The starting design is a nanobody modelled against a DUF1659 domain-containing protein from Clostridium.

Target sequence: MINSTAMKSTLAIKYVAGQDEGGKDILKTQRLGSVKTAATDENMFLVAAALGSLLLNPSVEVRRENENLIVSE

Starting nanobody: QVQLVESGGGLVQAGDSLRLSCAASGLTFSDYLVGWFRQAPGREREFVASIIHNEAFTYGTDSVKGRFAISRDNAKNTMYLQMNSLKPEDTAVYYCAAVDLGRLSPSGAYWGQGTQVTVSS

Modelled complex:
Amino acid sequence: MINSTAMKSTLAIKYVAGQDEGGKDILKTQRLGSVKTAATDENMFLVAAALGSLLLNPSVEVRRENENLIVSE
Amino acid sequence: QVQLVESGGGLVQAGDSLRLSCAASGLTFSDYLVGWFRQAPGREREFVASIIHNEAFTYGTDSVKGRFAISRDNAKNTMYLQMNSLKPEDTAVYYCAAVDLGRLSPSGAYWGQGTQVTVSS
Repeated sequence: MINSTAMKSTLAIKYVAGQDEGGKDILKTQRLGSVKTAATDENMFLVAAALGSLLLNPSVEVRRENENLIVSE
Repeated sequence: QVQLVESGGGLVQAGDSLRLSCAASGLTFSDYLVGWFRQAPGREREFVASIIHNEAFTYGTDSVKGRFAISRDNAKNTMYLQMNSLKPEDTAVYYCAAVDLGRLSPSGAYWGQGTQVTVSS
């Protein structure tokens, strides 16, 4: 039997970090690792929004990145 | 009036542990995202860890993974950061912060005054 076990989720936040000399947005991505796989998409989004409010770096994209272990049992 | 007061900082040696506390008044932690940030001299303030609602897990950066643990006691309206295996690069002012989940804007965000953590080699 093939089983997949969730090992970790990473919250990836793309945000506006400033503008270049031509006025184009500089986008950066911060990753918050060690997030348990039980974290909801709603809570991940709220964390990103709250961090944007605190650091004055509004998020433009929020992603969940998952890592699974696939084994034969 | 919302107030956040950090305590527990100090001077320690590499390998030591410290536990930081953040006591809050004028807010109920369960209605907020709460977290820890730090700022070393000459560097930008960086996120350390946060907890949202009553999740049994935390959000944190890889630089503190496995060494720091955030927790909170909603009955005492207090948040904690347990810092283990401290390294000189952990030297910084540590700030407690809270964001009202019903008001996701700078006006719904609150910061403490900070507590100094110094780790000597």

All structures here are computed, and the effect of each edit is inferred from a model of the interface, without measurement. Residues are numbered sequentially along each chain, with no antibody numbering scheme.

The nanobody sits along a largely hydrophobic target helix spanning Asn43 to Leu55. Its CDR2 meets the Asn43 end, Leu33 of CDR1 touches the middle, and CDR3 joins framework residues Phe37 and Trp111 around the target's Leu54. Binder Phe47 and Tyr59 reach neighboring target strands.

## Mutant 1: positions 52 and 99

What happens when I52L in CDR2 is paired with V99Y in CDR3?

The pair is predicted to be deleterious. Ile52 touches the target's Asn43, Leu46 and Val47, whereas leucine keeps only Asn43. Tyr99 retains valine's contacts with target Ala50 and Leu54 and adds a hydrogen bond to Ser53, but binder Leu104 loses its own bond to that serine. Either edit could be responsible, and the parent sequence stays.

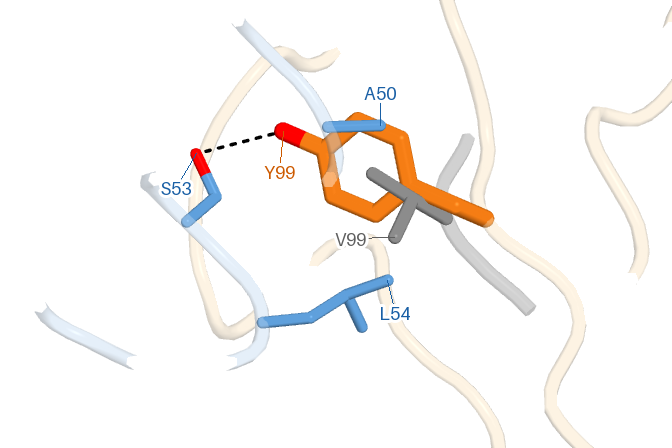
V99Y beside target Ala50, Ser53 and Leu54, with the old side chain gray, the new one orange and target residues blue. Each close-up shows one of several predicted models, with close polar atoms joined by dashes; the text counts only contacts that most of the models share.

## Mutant 2: position 99

How does V99M fare on its own?

This mutant is expected to be a stronger binder and becomes the parent sequence. Methionine keeps target Ala50 and Leu54 and also reaches Ser53, although binder Ala97 and Ala109 ease away from Leu54. A long, flexible, nonpolar side chain probably follows the helix surface better than short, branched valine.

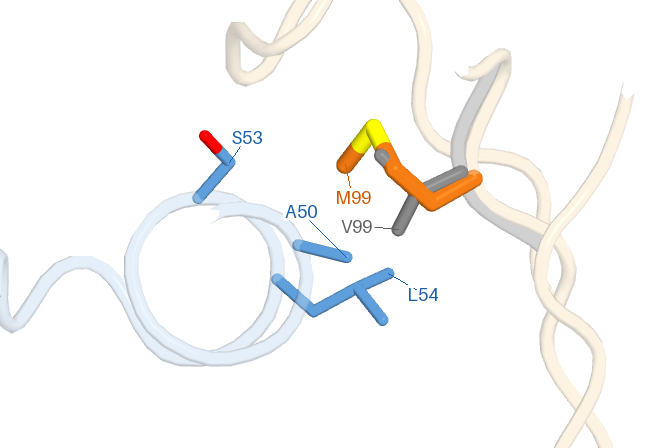
V99M with target Ala50, Ser53 and Leu54.

## Mutant 3: positions 97 and 105

What do A97P and S105T do to CDR3?

They bring a predicted loss and are dropped. Pro97 rests against target Leu54, which alanine now only grazes, while Thr105 stays as marginal to target Ser53 as serine was. The contacts do not explain the result, though proline may strain the base of the loop.

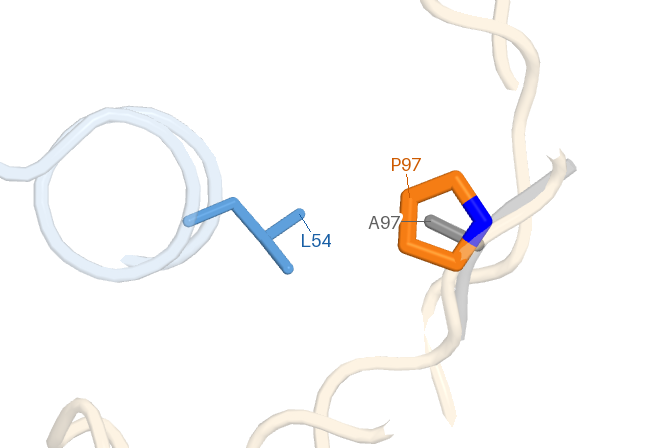
A97P next to target Leu54.

## Mutant 4: position 57

What follows from F57Q, which makes a CDR2 aromatic polar?

The edit is predicted to be advantageous and is carried forward. In the parent sequence, Phe57 lies against target Leu11, Leu32, Ala39, Met44 and Val47. Glutamine instead meets Val35 and Ala39 and hydrogen bonds to the backbone of Ser34 and Lys36.

Binder Tyr59 picks up target Leu11, Val35 and Met44, while backbone bonds to target Arg31 and Gly33 disappear. The amide seems to suit the exposed loop backbone, leaving the hydrophobic patch to tyrosine.

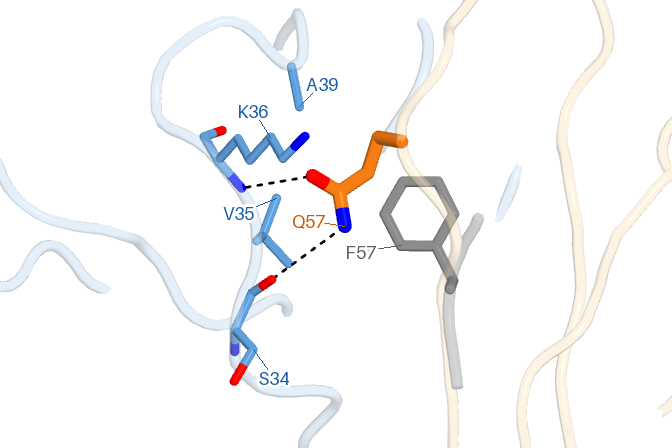
F57Q with target Ser34, Val35, Lys36 and Ala39, the old binder laid onto the new pose.

## Mutant 5: positions 52 and 104

What is the effect of I52M together with L104F in CDR3?

A weaker binder is expected, so neither edit is kept. Met52 gives up target Leu46, which Phe104 adds to leucine's contacts with Ala49, Ala50 and Ser53. Meanwhile, binder Gln57 loses both hydrogen bonds to the target loop. That may be the cost, but it cannot be assigned to one edit.

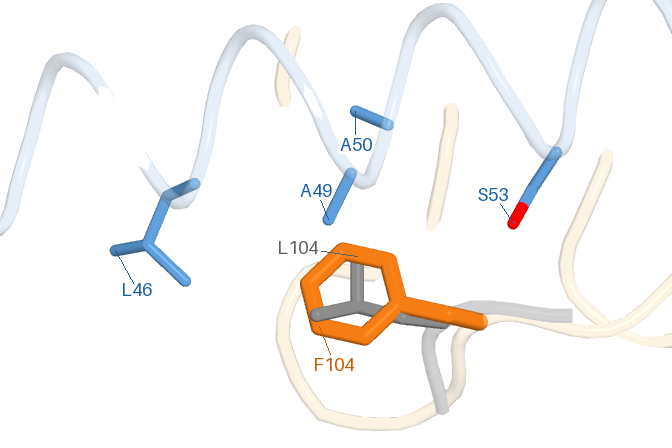
L104F with target Leu46, Ala49, Ala50 and Ser53.

## Mutant 6: positions 59 and 98

How does the interface respond to Y59W in CDR2 and A98T in CDR3?

The combination is predicted to be damaging and is set aside. Trp59 keeps tyrosine's contacts with target Leu11, Met44 and Val47 but trades Val35 for Ala39. Binder Gln57 loses Ala39 and its hydrogen bonds, perhaps crowded by the larger ring. Residue 98 only brushes target Leu54 in either form, though threonine could still affect the fold.

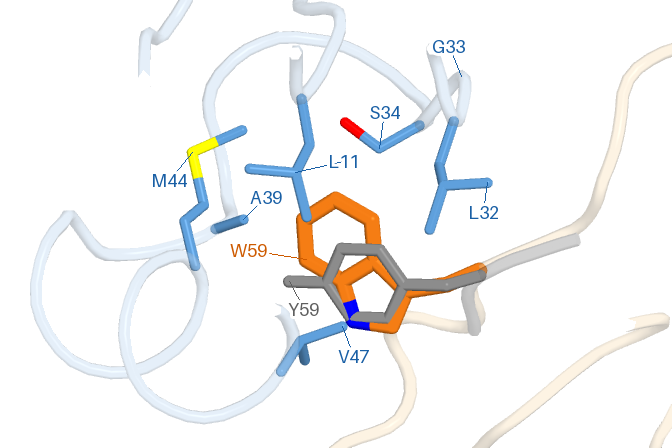
Y59W among target Leu11, Ala39, Met44 and Val47.

## Mutant 7: position 33

Does the isomer swap L33I in CDR1 matter?

It does: the result is a predicted loss, and leucine stays. Isoleucine keeps target Ala50 but touches Leu46 in place of Val47, and binder Leu104 slips off target Ala49. With size and hydrophobicity unchanged, branching near the backbone is the likely difficulty.

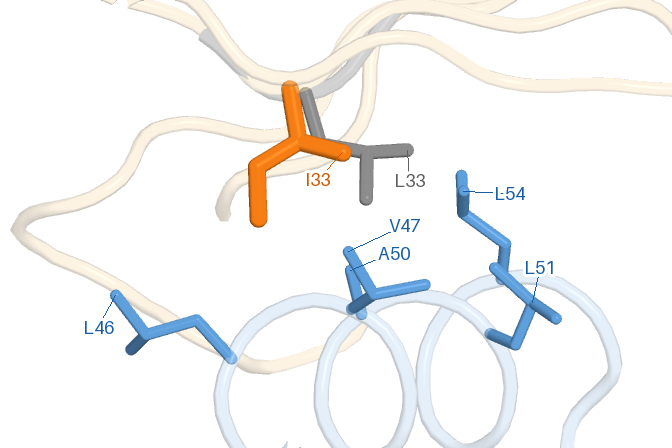
L33I with target Leu46, Val47 and Ala50.

## Mutant 8: position 104

What does L104Y do?

It is predicted to be strongly deleterious and is discarded. Leu104 covers target Ala49 and Ala50 and makes a backbone hydrogen bond to Ser53. Tyrosine retains only Ala49, and binder Pro106 leaves target Leu56. The long, polar-tipped ring apparently cannot settle on this small nonpolar patch without displacing CDR3.

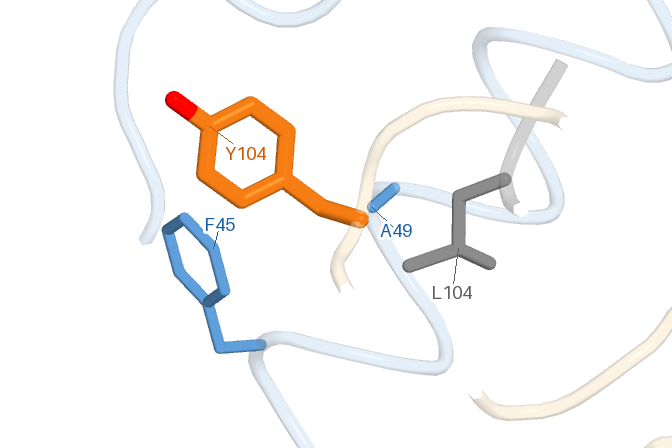
L104Y near target Phe45 and Ala49, the old binder laid onto the new pose.

## Mutant 9: position 54

What comes of adding a charge to CDR2 with N54D?

The edit is predicted to be neutral, and the parent sequence is retained. Binder Asn54 hydrogen bonds to target Asn43, whereas aspartate makes no lasting contact. Binder Gln57 also loses its bond to target Ser34. Both bonds seem dispensable, perhaps because water can replace them.

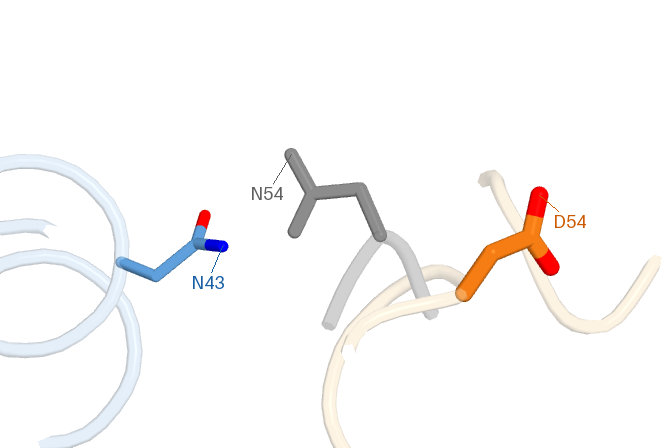
N54D beside target Asn43.

## Mutant 10: positions 33 and 52

How do L33F and I52M perform together?

They yield a predicted gain, and both enter the parent sequence. Phe33 keeps leucine's contacts with target Val47 and Ala50 and extends to Leu51 and Leu54. Met52 again touches Asn43 and Val47 but gives up Leu46. Binder Glu55 and Tyr59 gain target Thr40 and Leu32, respectively.

Wider coverage of the hydrophobic helix by the ring is a plausible cause, but neither edit is tested alone.

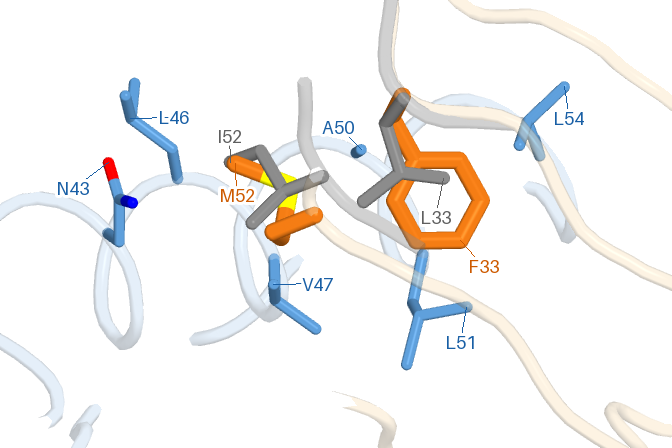
L33F and I52M with target Asn43, Leu46, Val47, Ala50, Leu51 and Leu54.

## Mutant 11: positions 102 and 108

What happens when G102R and G108N replace two CDR3 glycines?

The pair is predicted to be tolerated, with no clear gain, and is not adopted. Neither position holds a steady contact with the target before or after. The new side chains probably face solvent, and the few contacts that shift elsewhere appear to matter little.

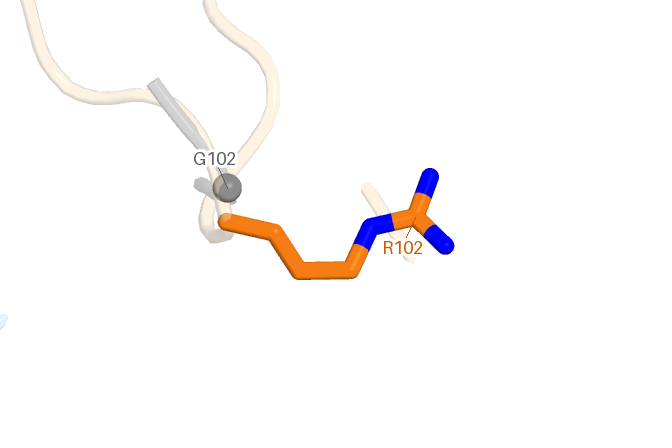
G102R, with no target residue near enough to be drawn.

## Mutant 12: position 59

What is the consequence of removing a hydroxyl with Y59F?

A much weaker binder is expected, so tyrosine stays. Phenylalanine still touches target Leu11, Met44 and Val47 but exchanges Leu32 and Val35 for Ala39. Binder Glu55 loses Ala39 and its hydrogen bonds to target Thr40. The hydroxyl has no evident hydrogen-bond partner on the target, so it may act by positioning the ring and the surrounding CDR2.

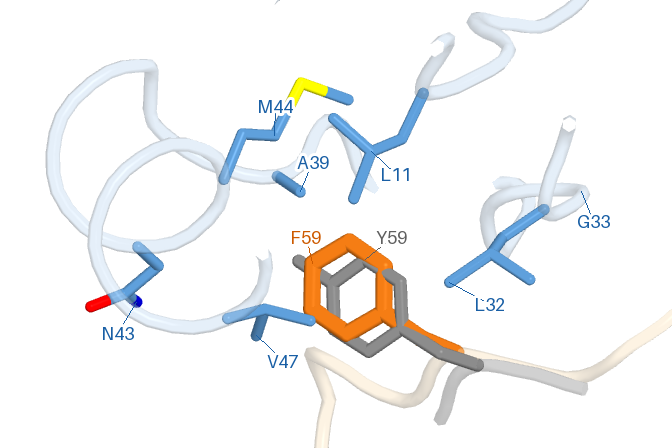
Y59F among target Leu11, Leu32, Ala39, Met44 and Val47.

## Mutant 13: position 98

How is A98E received at the base of CDR3?

It is predicted to be deleterious and is left behind. Like alanine, glutamate hardly reaches target Leu54, yet binder Leu104 loses target Ala50 and some CDR2 contacts fade. The effect looks indirect: a larger, polar side chain here may disturb the nanobody's own packing.

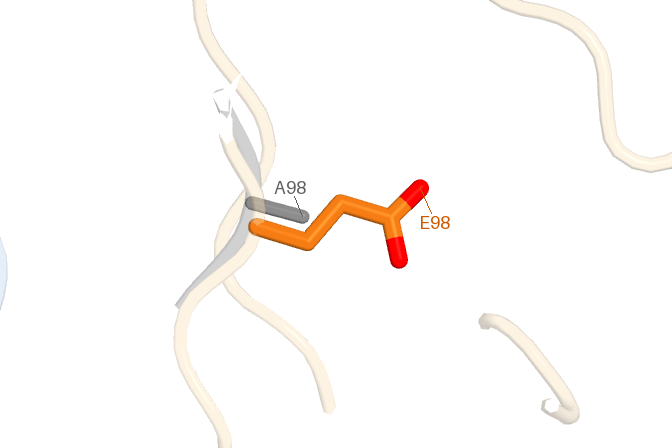
A98E, with no target residue close enough to be shown.

## Mutant 14: position 33

What does adding a hydroxyl through F33Y do?

It causes a large predicted loss, and the parent sequence stands. Tyrosine touches the same target residues as phenylalanine: Val47, Ala50, Leu51 and Leu54. Burying a hydroxyl among these nonpolar groups is probably costly. Farther away, binder Arg45 leaves target Leu55, and binder Glu55 loses its bond to the backbone of target Thr40.

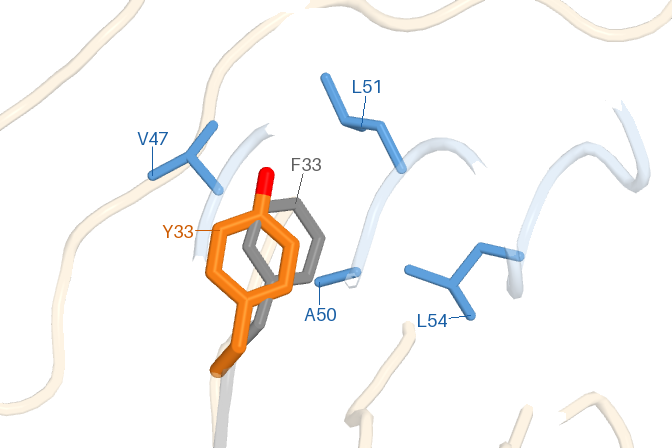
F33Y against target Val47, Ala50, Leu51 and Leu54.

## Mutant 15: position 33

How does the larger ring of F33W fare?

It is predicted to be severely damaging and is not kept. Tryptophan meets the same helix residues as phenylalanine, but binder Glu55 loses target Ala39 and its hydrogen bonds to Thr40. The extra bulk may shift the nanobody enough to loosen CDR2.

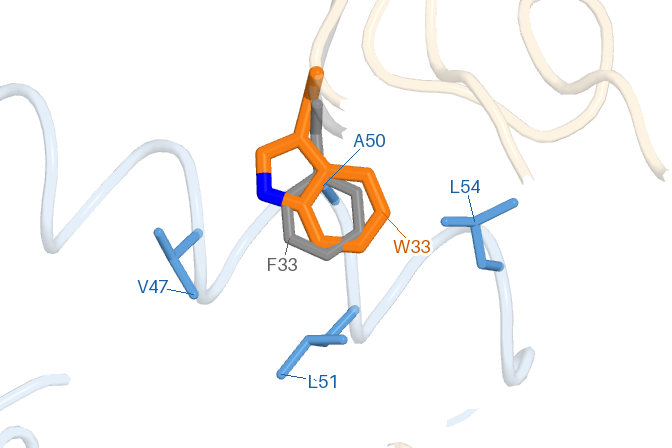
F33W against target Val47, Ala50, Leu51 and Leu54.

## Mutant 16: position 59

What results from Y59T, which offers a hydroxyl without a ring?

This mutant is expected to bind far more weakly and is dropped. Tyrosine spans target Leu11, Leu32, Val35, Met44 and Val47, whereas threonine only skims Leu32 and Gly33. Binder Glu55 again loses its bonds to target Thr40. The short side chain presumably leaves the hydrophobic patch unfilled.

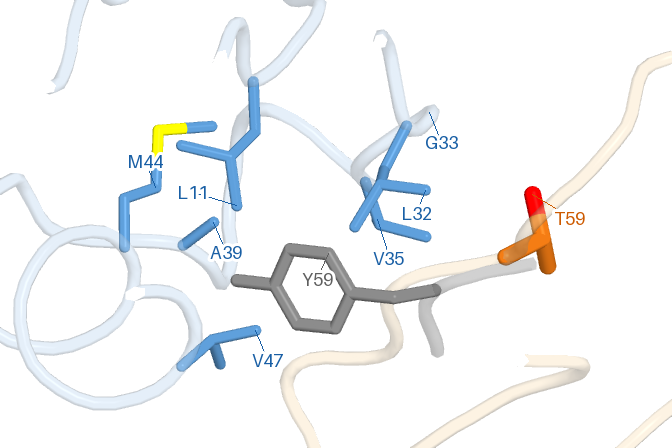
Y59T with target Leu11, Leu32, Gly33, Val35, Met44 and Val47.

## What the predictions favor

The best design is mutant 10, carrying L33F, I52M, F57Q and V99M. Its interface is modelled with confidence, and it is predicted to bind far better than the starting design.

Final sequence: QVQLVESGGGLVQAGDSLRLSCAASGLTFSDYFVGWFRQAPGREREFVASIMHNEAQTYGTDSVKGRFAISRDNAKNTMYLQMNSLKPEDTAVYYCAAMDLGRLSPSGAYWGQGTQVTVSS

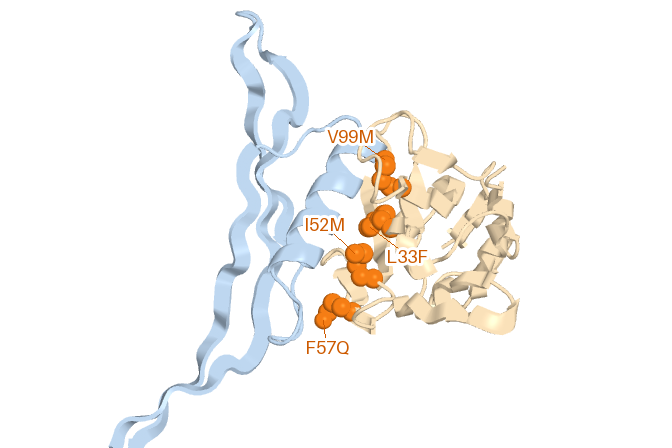
The final complex, with the target pale blue, the binder pale orange and side chains that differ from the start as orange spheres.

Along the target helix, the predictions favor well-fitted nonpolar side chains: phenylalanine at binder position 33, alongside Met52, with flexible methionine at 99 and leucine at 104. The binder's Phe37, Phe47 and Trp111 complete this surface, though they remain untested.

Toward the target's strands and loop, the predictions favor tyrosine at binder position 59 for the hydrophobic patch and glutamine at 57 for the exposed backbone. Binder Glu55 is never edited, but its bonds to target Thr40 weaken or vanish in several of the largest predicted losses.

The substitutions to avoid are isoleucine, tyrosine or tryptophan at binder position 33, phenylalanine or threonine at 59, tyrosine at 104 and glutamate at 98. Positions 54, 102 and 108 appear to tolerate the polar replacements tried.